The target is a transglycosylase SLT domain-containing protein from Streptomycetaceae, or possibly a single domain of that protein. The binder is a 63-residue minibinder.

Target sequence: MERTSKPSYPDNLNGWVAEAVDVMRTRGIPGSAAAIHVAIEHESGGDPDATNYDDLNARAKNNSRGLMQVVPTTFRAYHVPGTSWDITDPVANICAACAYAADTYGSIDNVVATRCGGKCWKGY

Starting binder sequence: MLSELEQIEIQKELFKELLKKYGGKYAPKILKAAEKYVKSQKDLAEQLEAWFTIIRAFKELVQ

The two are predicted to dock like this:
């Protein structure tokens, strides 16, 4: 599914985050681009194809996937309408993670704050 | 993201906090019923989904 027709977002990390934030704003999901970037760097290093094969989730075929390392059960429960159903899609992955964070922690910004702005990251 | 088991524990604690705020004298009974239902699910993925469902339903009732 093509995502570049309106408005124009670069097909890179900055563009994916900007598009996700715009979708989130439309859906009432809180989250700043800055907090999302911090989380992405810790979760995937900016790799939208990141998959965690080494944890107990992998044995249950519920691997953490994508920029925000979303678990498939959580992606399905927090899928944001209007985004791809492909868990590795950068925009869909970010949006689902932030919707989950909003429901669980108040916002992705709250997650980052409780990880010392990123300096004491321990997942979410 | 945290593992399914870790997410389950977080959702249970979130539900306990909601019950403290809104459950009144029925909070212990509601928690026991919710835990029993969740434990009846066949695996961790279904247990996590059950917590998401319970919490969303409870929030809709009280908010």

The target's site combines helical residues, among them E43, T73, T74, R76, A77, Y78, Y100, D103 and T104, with loop residues such as N62, Q69 to V71 and K122 to Y124. The starting binder meets it through an N-terminal loop and its first and third helices. All structures and outcomes described here are predicted by computation, and none is measured in an experiment. Each round tests a mutation in the binder against the current lead, which is initially the starting design.

## Round 1: A45S

Carrying A45S, the binder is predicted to be much weaker than the starting design. A45, in helix 3, only grazes the target's T73, and with serine in its place no reliable complex emerges. So light a contact does not explain so large a loss, although serine is more polar than alanine and generally less favorable in a helix. The mutation is discarded.

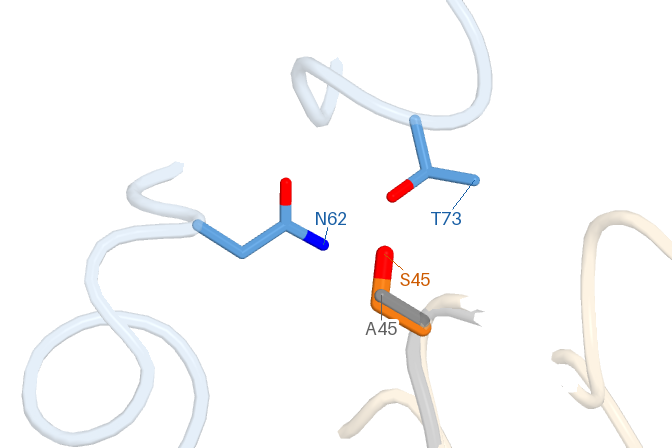
The A45S variant laid onto the earlier design's pose near target residues N62 and T73, with the old side chain in gray, the new one in orange and the target's residues in blue. Here and below, any dashes link polar atoms that lie close in one sampled model; the discussion ignores those that don't recur across predictions.

## Round 2: L5E

All told, the L5E variant is predicted to bind the target more strongly. Position 5 lies in helix 1 and has no lasting contact with the target as either leucine or glutamate. Elsewhere, the binder's A45 now rests against the target's T73. Any benefit is presumably indirect, perhaps because glutamate suits the solvent and the N-terminal end of a helix, where negative charge tends to be stabilizing. The L5E design becomes the current lead.

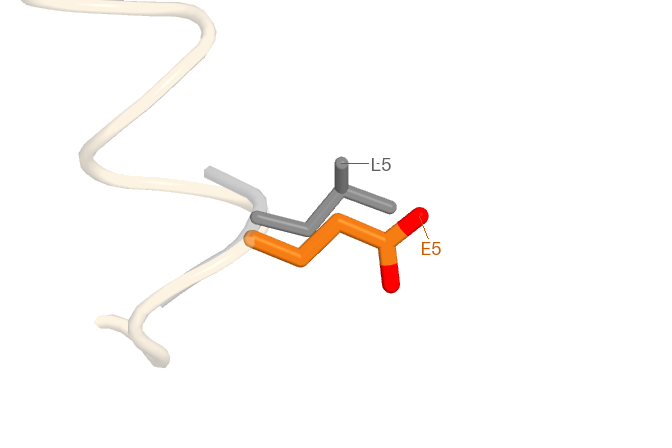
Close-up of L5E, with no target residue near enough to be drawn.

## Round 3: Q11T

Variant Q11T is predicted to be strongly affinity-lowering. In the current lead, Q11 extends from helix 1 to form a hydrogen bond with the target's T104, whereas the variant cannot be placed on the target with confidence. Threonine can also form hydrogen bonds, but it is shorter and may fail to span the gap, and its β-branching is less suited to a helix. Q11 is retained.

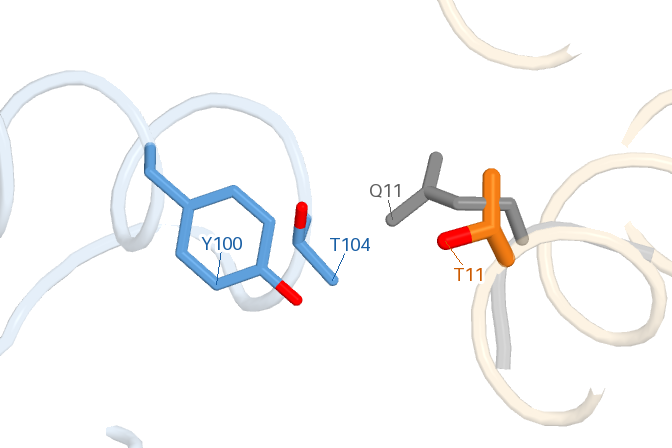
The Q11T variant laid onto the earlier design's pose, with target residues Y100 and T104.

## Round 4: F52I

The F52I variant is expected to bind the target far less avidly than the current lead. F52 projects from helix 3 into a largely nonpolar patch formed by the target's T74, A77, Y78 and Y100. With isoleucine, the binder has no well-defined position on the target. Hydrophobicity alone therefore seems insufficient, and a shorter, branched side chain probably cannot cover the surface that the flat ring does. The mutation is not kept.

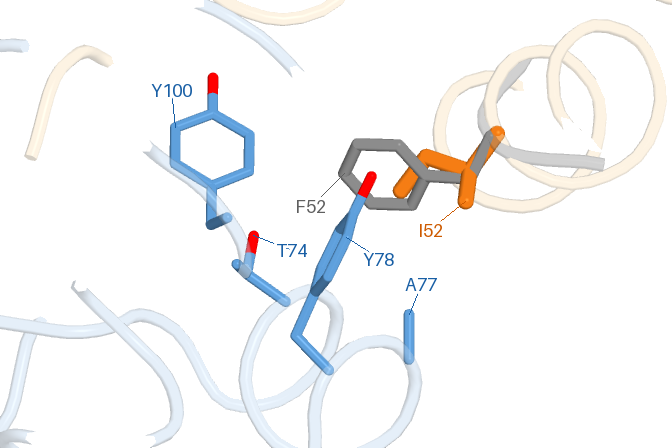
Close-up of F52I with target residues T74, A77, Y78 and Y100.

## Round 5: F52W

With F52W, the binder is predicted to engage the target much less readily. Tryptophan preserves the aromatic character of the side chain that sits among the target's T74, A77, Y78 and Y100, yet the arrangement of the complex again becomes uncertain. Its indole ring may be too bulky for the space. Together with round 4, this suggests that the patch selects for the size and shape of phenylalanine, which stays.

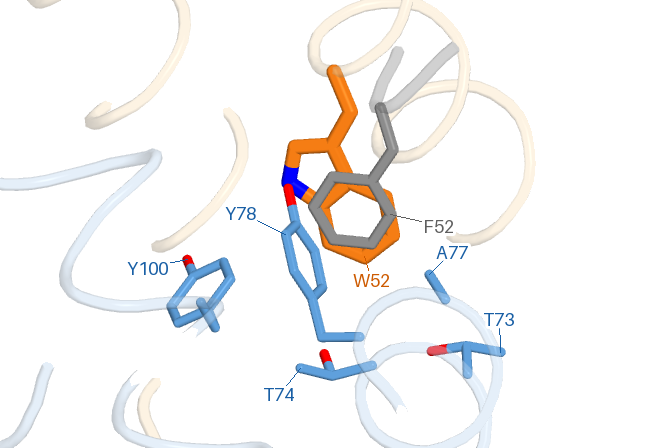
Close-up of F52W with target residues T73, T74, A77, Y78 and Y100.

## Round 6: L2E

Carrying L2E, the binder is expected to be far weaker than the current lead. L2, in the N-terminal loop, lies against the target's G123 and Y124 and shares a backbone hydrogen bond with Y124. The glutamate variant yields no dependable binding geometry. One possible reason is that a carboxylate on a fairly short side chain is a poor substitute for leucine's nonpolar surface beside a tyrosine ring. The mutation is discarded.

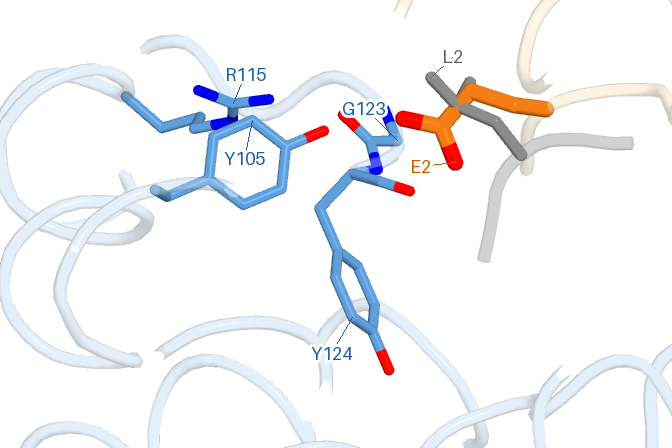
The L2E variant laid onto the earlier design's pose, with target residues Y105, R115, G123 and Y124.

## Round 7: R56I

All told, the R56I variant is predicted to bind the target much more weakly. R56, in helix 3, donates a hydrogen bond to the backbone of the target's A77. Isoleucine has neither the reach nor a side-chain donor to do the same, and the variant settles into no convincing complex. A long, polar side chain may suit this position better than a compact hydrophobic one. R56 is retained.

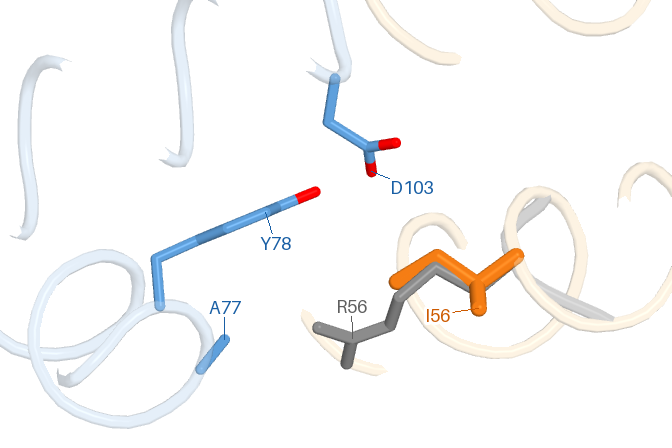
The R56I variant laid onto the earlier design's pose, with target residues A77, Y78 and D103.

## Round 8: L2R

Variant L2R is predicted to be affinity-enhancing. Arginine gives up leucine's contact with the target's G123 and the backbone hydrogen bond to Y124, but it still lies against Y124 and forms a new hydrogen bond to the backbone of K122. The binder's R56 also gains a salt bridge with the target's D103.

The improvement comes even though R2 is near the target's positively charged R115. Simple charge matching would favor glutamate here, so it explains neither this round nor round 6. More plausibly, arginine's long side chain maintains the packing with Y124 while offering a donor that glutamate lacks. L2R/L5E becomes the current lead.

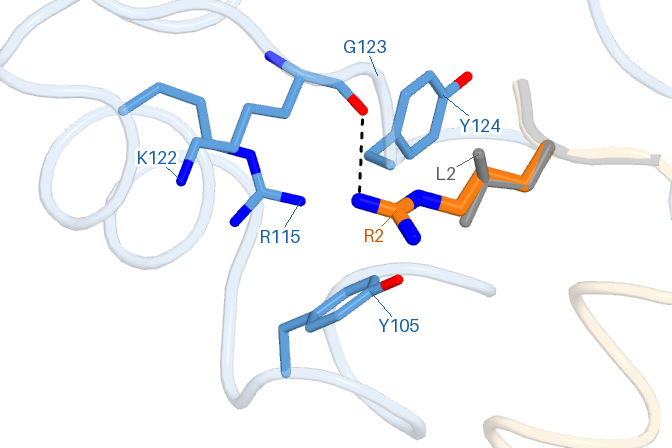
Close-up of L2R with target residues Y105, R115, K122, G123 and Y124.

## Round 9: L44N

The L44N variant is expected to bind the target far less avidly than the current lead. L44, in helix 3, makes no persistent contact with the target, yet replacing it leaves the binder without a reliable placement. The contacts offer no explanation. Asparagine is polar and a poor helix former, so it may disturb the binder's own structure. The mutation is not kept.

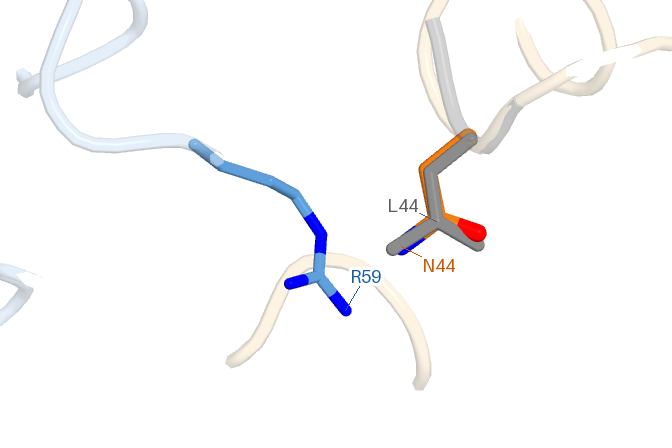
The L44N variant laid onto the earlier design's pose, with target residue R59.

## Round 10: I10T

With I10T, the binder is predicted to engage the target about as readily as before. I10, in helix 1, brushes the target's Y100, T104 and Y105, and threonine keeps a faint contact with T104 and Y105. Elsewhere, the binder's R2 comes near the like charge of the target's K122, while R56 loses its hydrogen bond to the A77 backbone and its packing against Y78.

Position 10 appears peripheral enough to accept a smaller, more polar residue. The result also cautions against attributing the loss in round 7 to the A77 hydrogen bond alone. The current lead is unchanged.

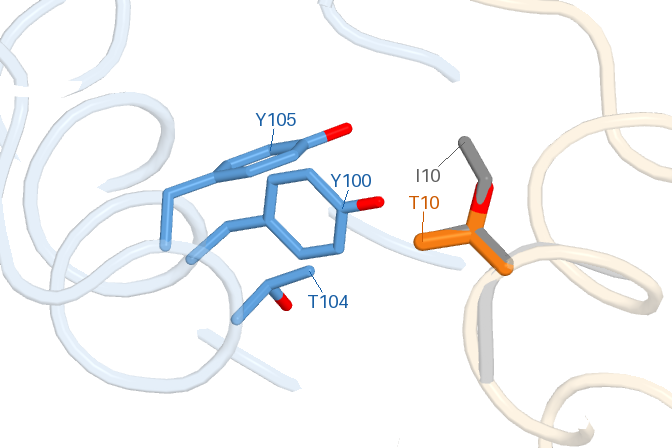
Close-up of I10T with target residues Y100, T104 and Y105.

## Round 11: E49L

Carrying E49L, the binder is predicted to be stronger than the current lead. E49, in helix 3, forms a salt bridge with the target's R76 in the starting design, but in the current lead it only skims T73. Leucine makes a firmer contact with T73, whose methyl group offers a small nonpolar surface. The gain probably comes from covering that surface with a helix-favoring hydrophobic residue in place of a charge that has no steady partner. L2R/L5E/E49L becomes the current lead.

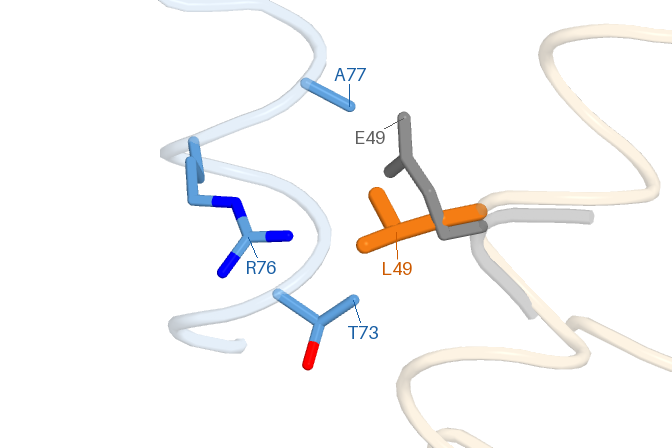
Close-up of E49L with target residues T73, R76 and A77.

## Round 12: M1F

All told, the M1F variant is predicted to bind the target much more weakly. The N-terminal M1 nestles among the target's V70, V71, T74, Y100 and Y124, and its backbone forms hydrogen bonds with E43 and the backbone of Q69. Phenylalanine keeps that packing and the bond to E43, but merely touches Q69 without the hydrogen bond.

The binder also loses the bond from R2 to the target's K122 backbone and the packing of A45 against T73. A rigid, bulky ring may fit this pocket only by displacing the terminus and its neighbors. M1 is retained.

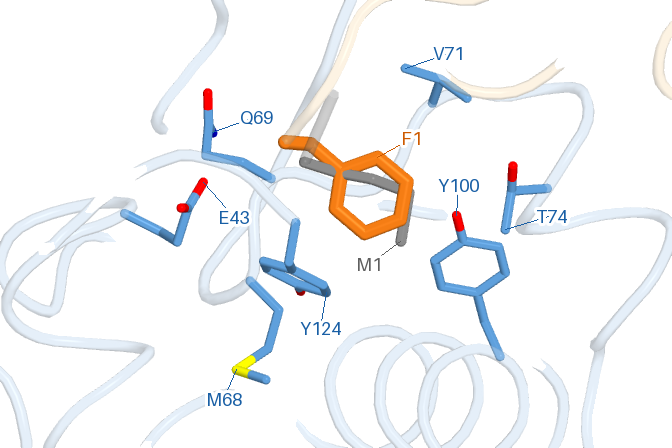
Close-up of M1F with target residues E43, M68, Q69, V71, T74, Y100 and Y124.

## Round 13: I10V

Variant I10V is predicted to be affinity-preserving. Valine trades isoleucine's glancing contacts with the target's Y100, T104 and Y105 for closer packing against Y105 alone. The binder's R2 meanwhile exchanges its hydrogen bond to the K122 backbone for one to Y105. These changes appear to balance, in keeping with the tolerance of position 10 in round 10. The mutation is not carried forward.

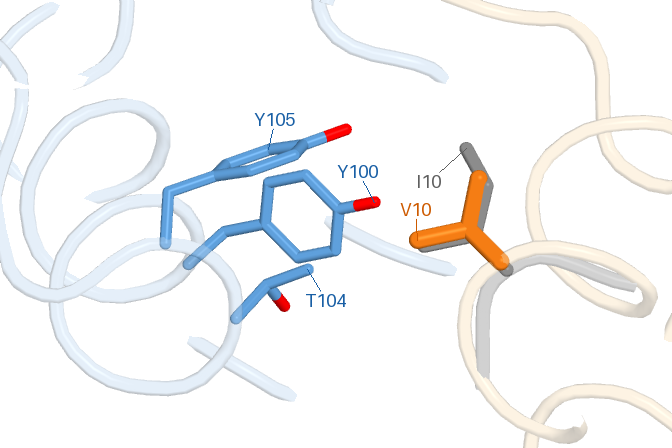
Close-up of I10V with target residues Y100, T104 and Y105.

## Round 14: M1L

The M1L variant is expected to bind the target far less avidly than the current lead. Leucine reproduces methionine's packing against the target's V70, V71, T74, Y100 and Y124 and keeps the backbone bond with Q69, but the hydrogen bond to E43 disappears.

Both replacements of M1 thus occupy the pocket while giving up part of the backbone hydrogen bonding. Methionine's flexible, unbranched side chain may be what allows it to fill the pocket with its backbone still aligned to both E43 and Q69. M1 stays.

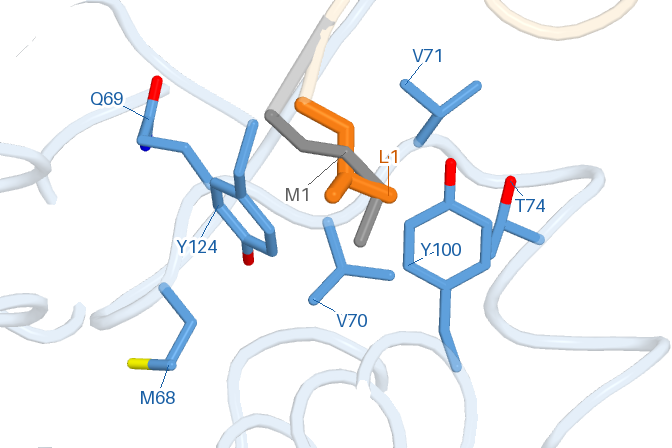
Close-up of M1L with target residues M68, Q69, V70, V71, T74, Y100 and Y124.

## Round 15: Y22D

With Y22D, the binder is predicted to engage the target much as before. Position 22, in helix 1, has no sustained contact with the target as either tyrosine or aspartate. Its separation from the site probably explains why so marked a change in size and charge is tolerated. The current lead is unchanged.

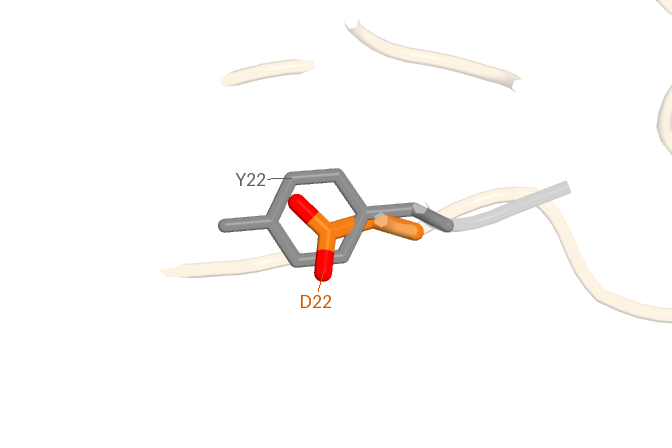
Close-up of Y22D, where no target residue lies within drawing range.

## Round 16: R56Y

Carrying R56Y, the binder is predicted to be weaker than the current lead. In that lead, R56 makes only light contact with the target's A77, Y78 and D103. Tyrosine holds none of these contacts, and a new salt bridge between the binder's K59 and D103 evidently does not compensate. As with isoleucine, the loss may reflect the value of a long, flexible, positive side chain near D103, although arginine's shifting contacts leave the mechanism uncertain. R56 is retained.

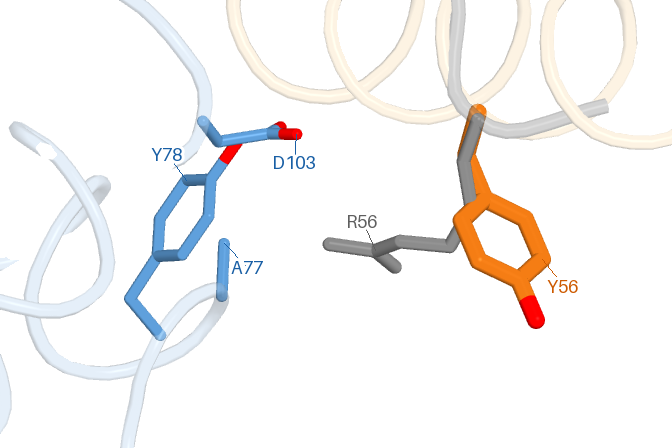
Close-up of R56Y with target residues A77, Y78 and D103.

## The final design and the preferences of the site

The best design overall is L2R/L5E/E49L. It is predicted to bind far more strongly than the starting design, and its interface is modelled with confidence.

Final binder sequence: MRSEEEQIEIQKELFKELLKKYGGKYAPKILKAAEKYVKSQKDLAEQLLAWFTIIRAFKELVQ

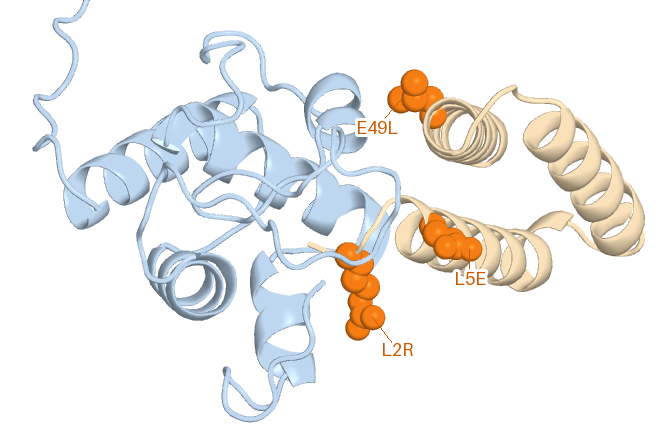
The whole final complex, with the target in pale blue, the binder in pale orange and the side chains that differ from the start as orange spheres.

The predictions favor a binder anchored by M1 and F52, where apparently conservative hydrophobic substitutions are costly. Methionine fills the pocket lined by the target's V70, V71, T74, Y100 and Y124 while its backbone bonds to E43 and Q69. Phenylalanine fits the patch formed by T74, A77, Y78 and Y100. At position 2, arginine is preferred over leucine, and glutamate is strongly disfavored despite the target's nearby positive charges.

Along helix 1, the favored design presents polar side chains, with E4 bonding to the target's N62 and T73, Q7 to T74 and Q11 to T104. Of these, only Q11 is tested, and shortening it to threonine is heavily penalized. Along helix 3, the predictions favor nonpolar cover for the target's T73, supplied by A45, L48 and L49. Charged residues flank this patch, with the binder's E46 paired to R76, K59 bonded to the D103 backbone and arginine preferred at position 56.

Outside the main contacts, the predictions favor glutamate at position 5 and tolerate the substitutions tried at positions 10 and 22. Little contact with the target does not, however, make a position free to change. They argue against asparagine at position 44, serine at 45 and isoleucine or tyrosine at 56, and against altering the shape of either M1 or F52.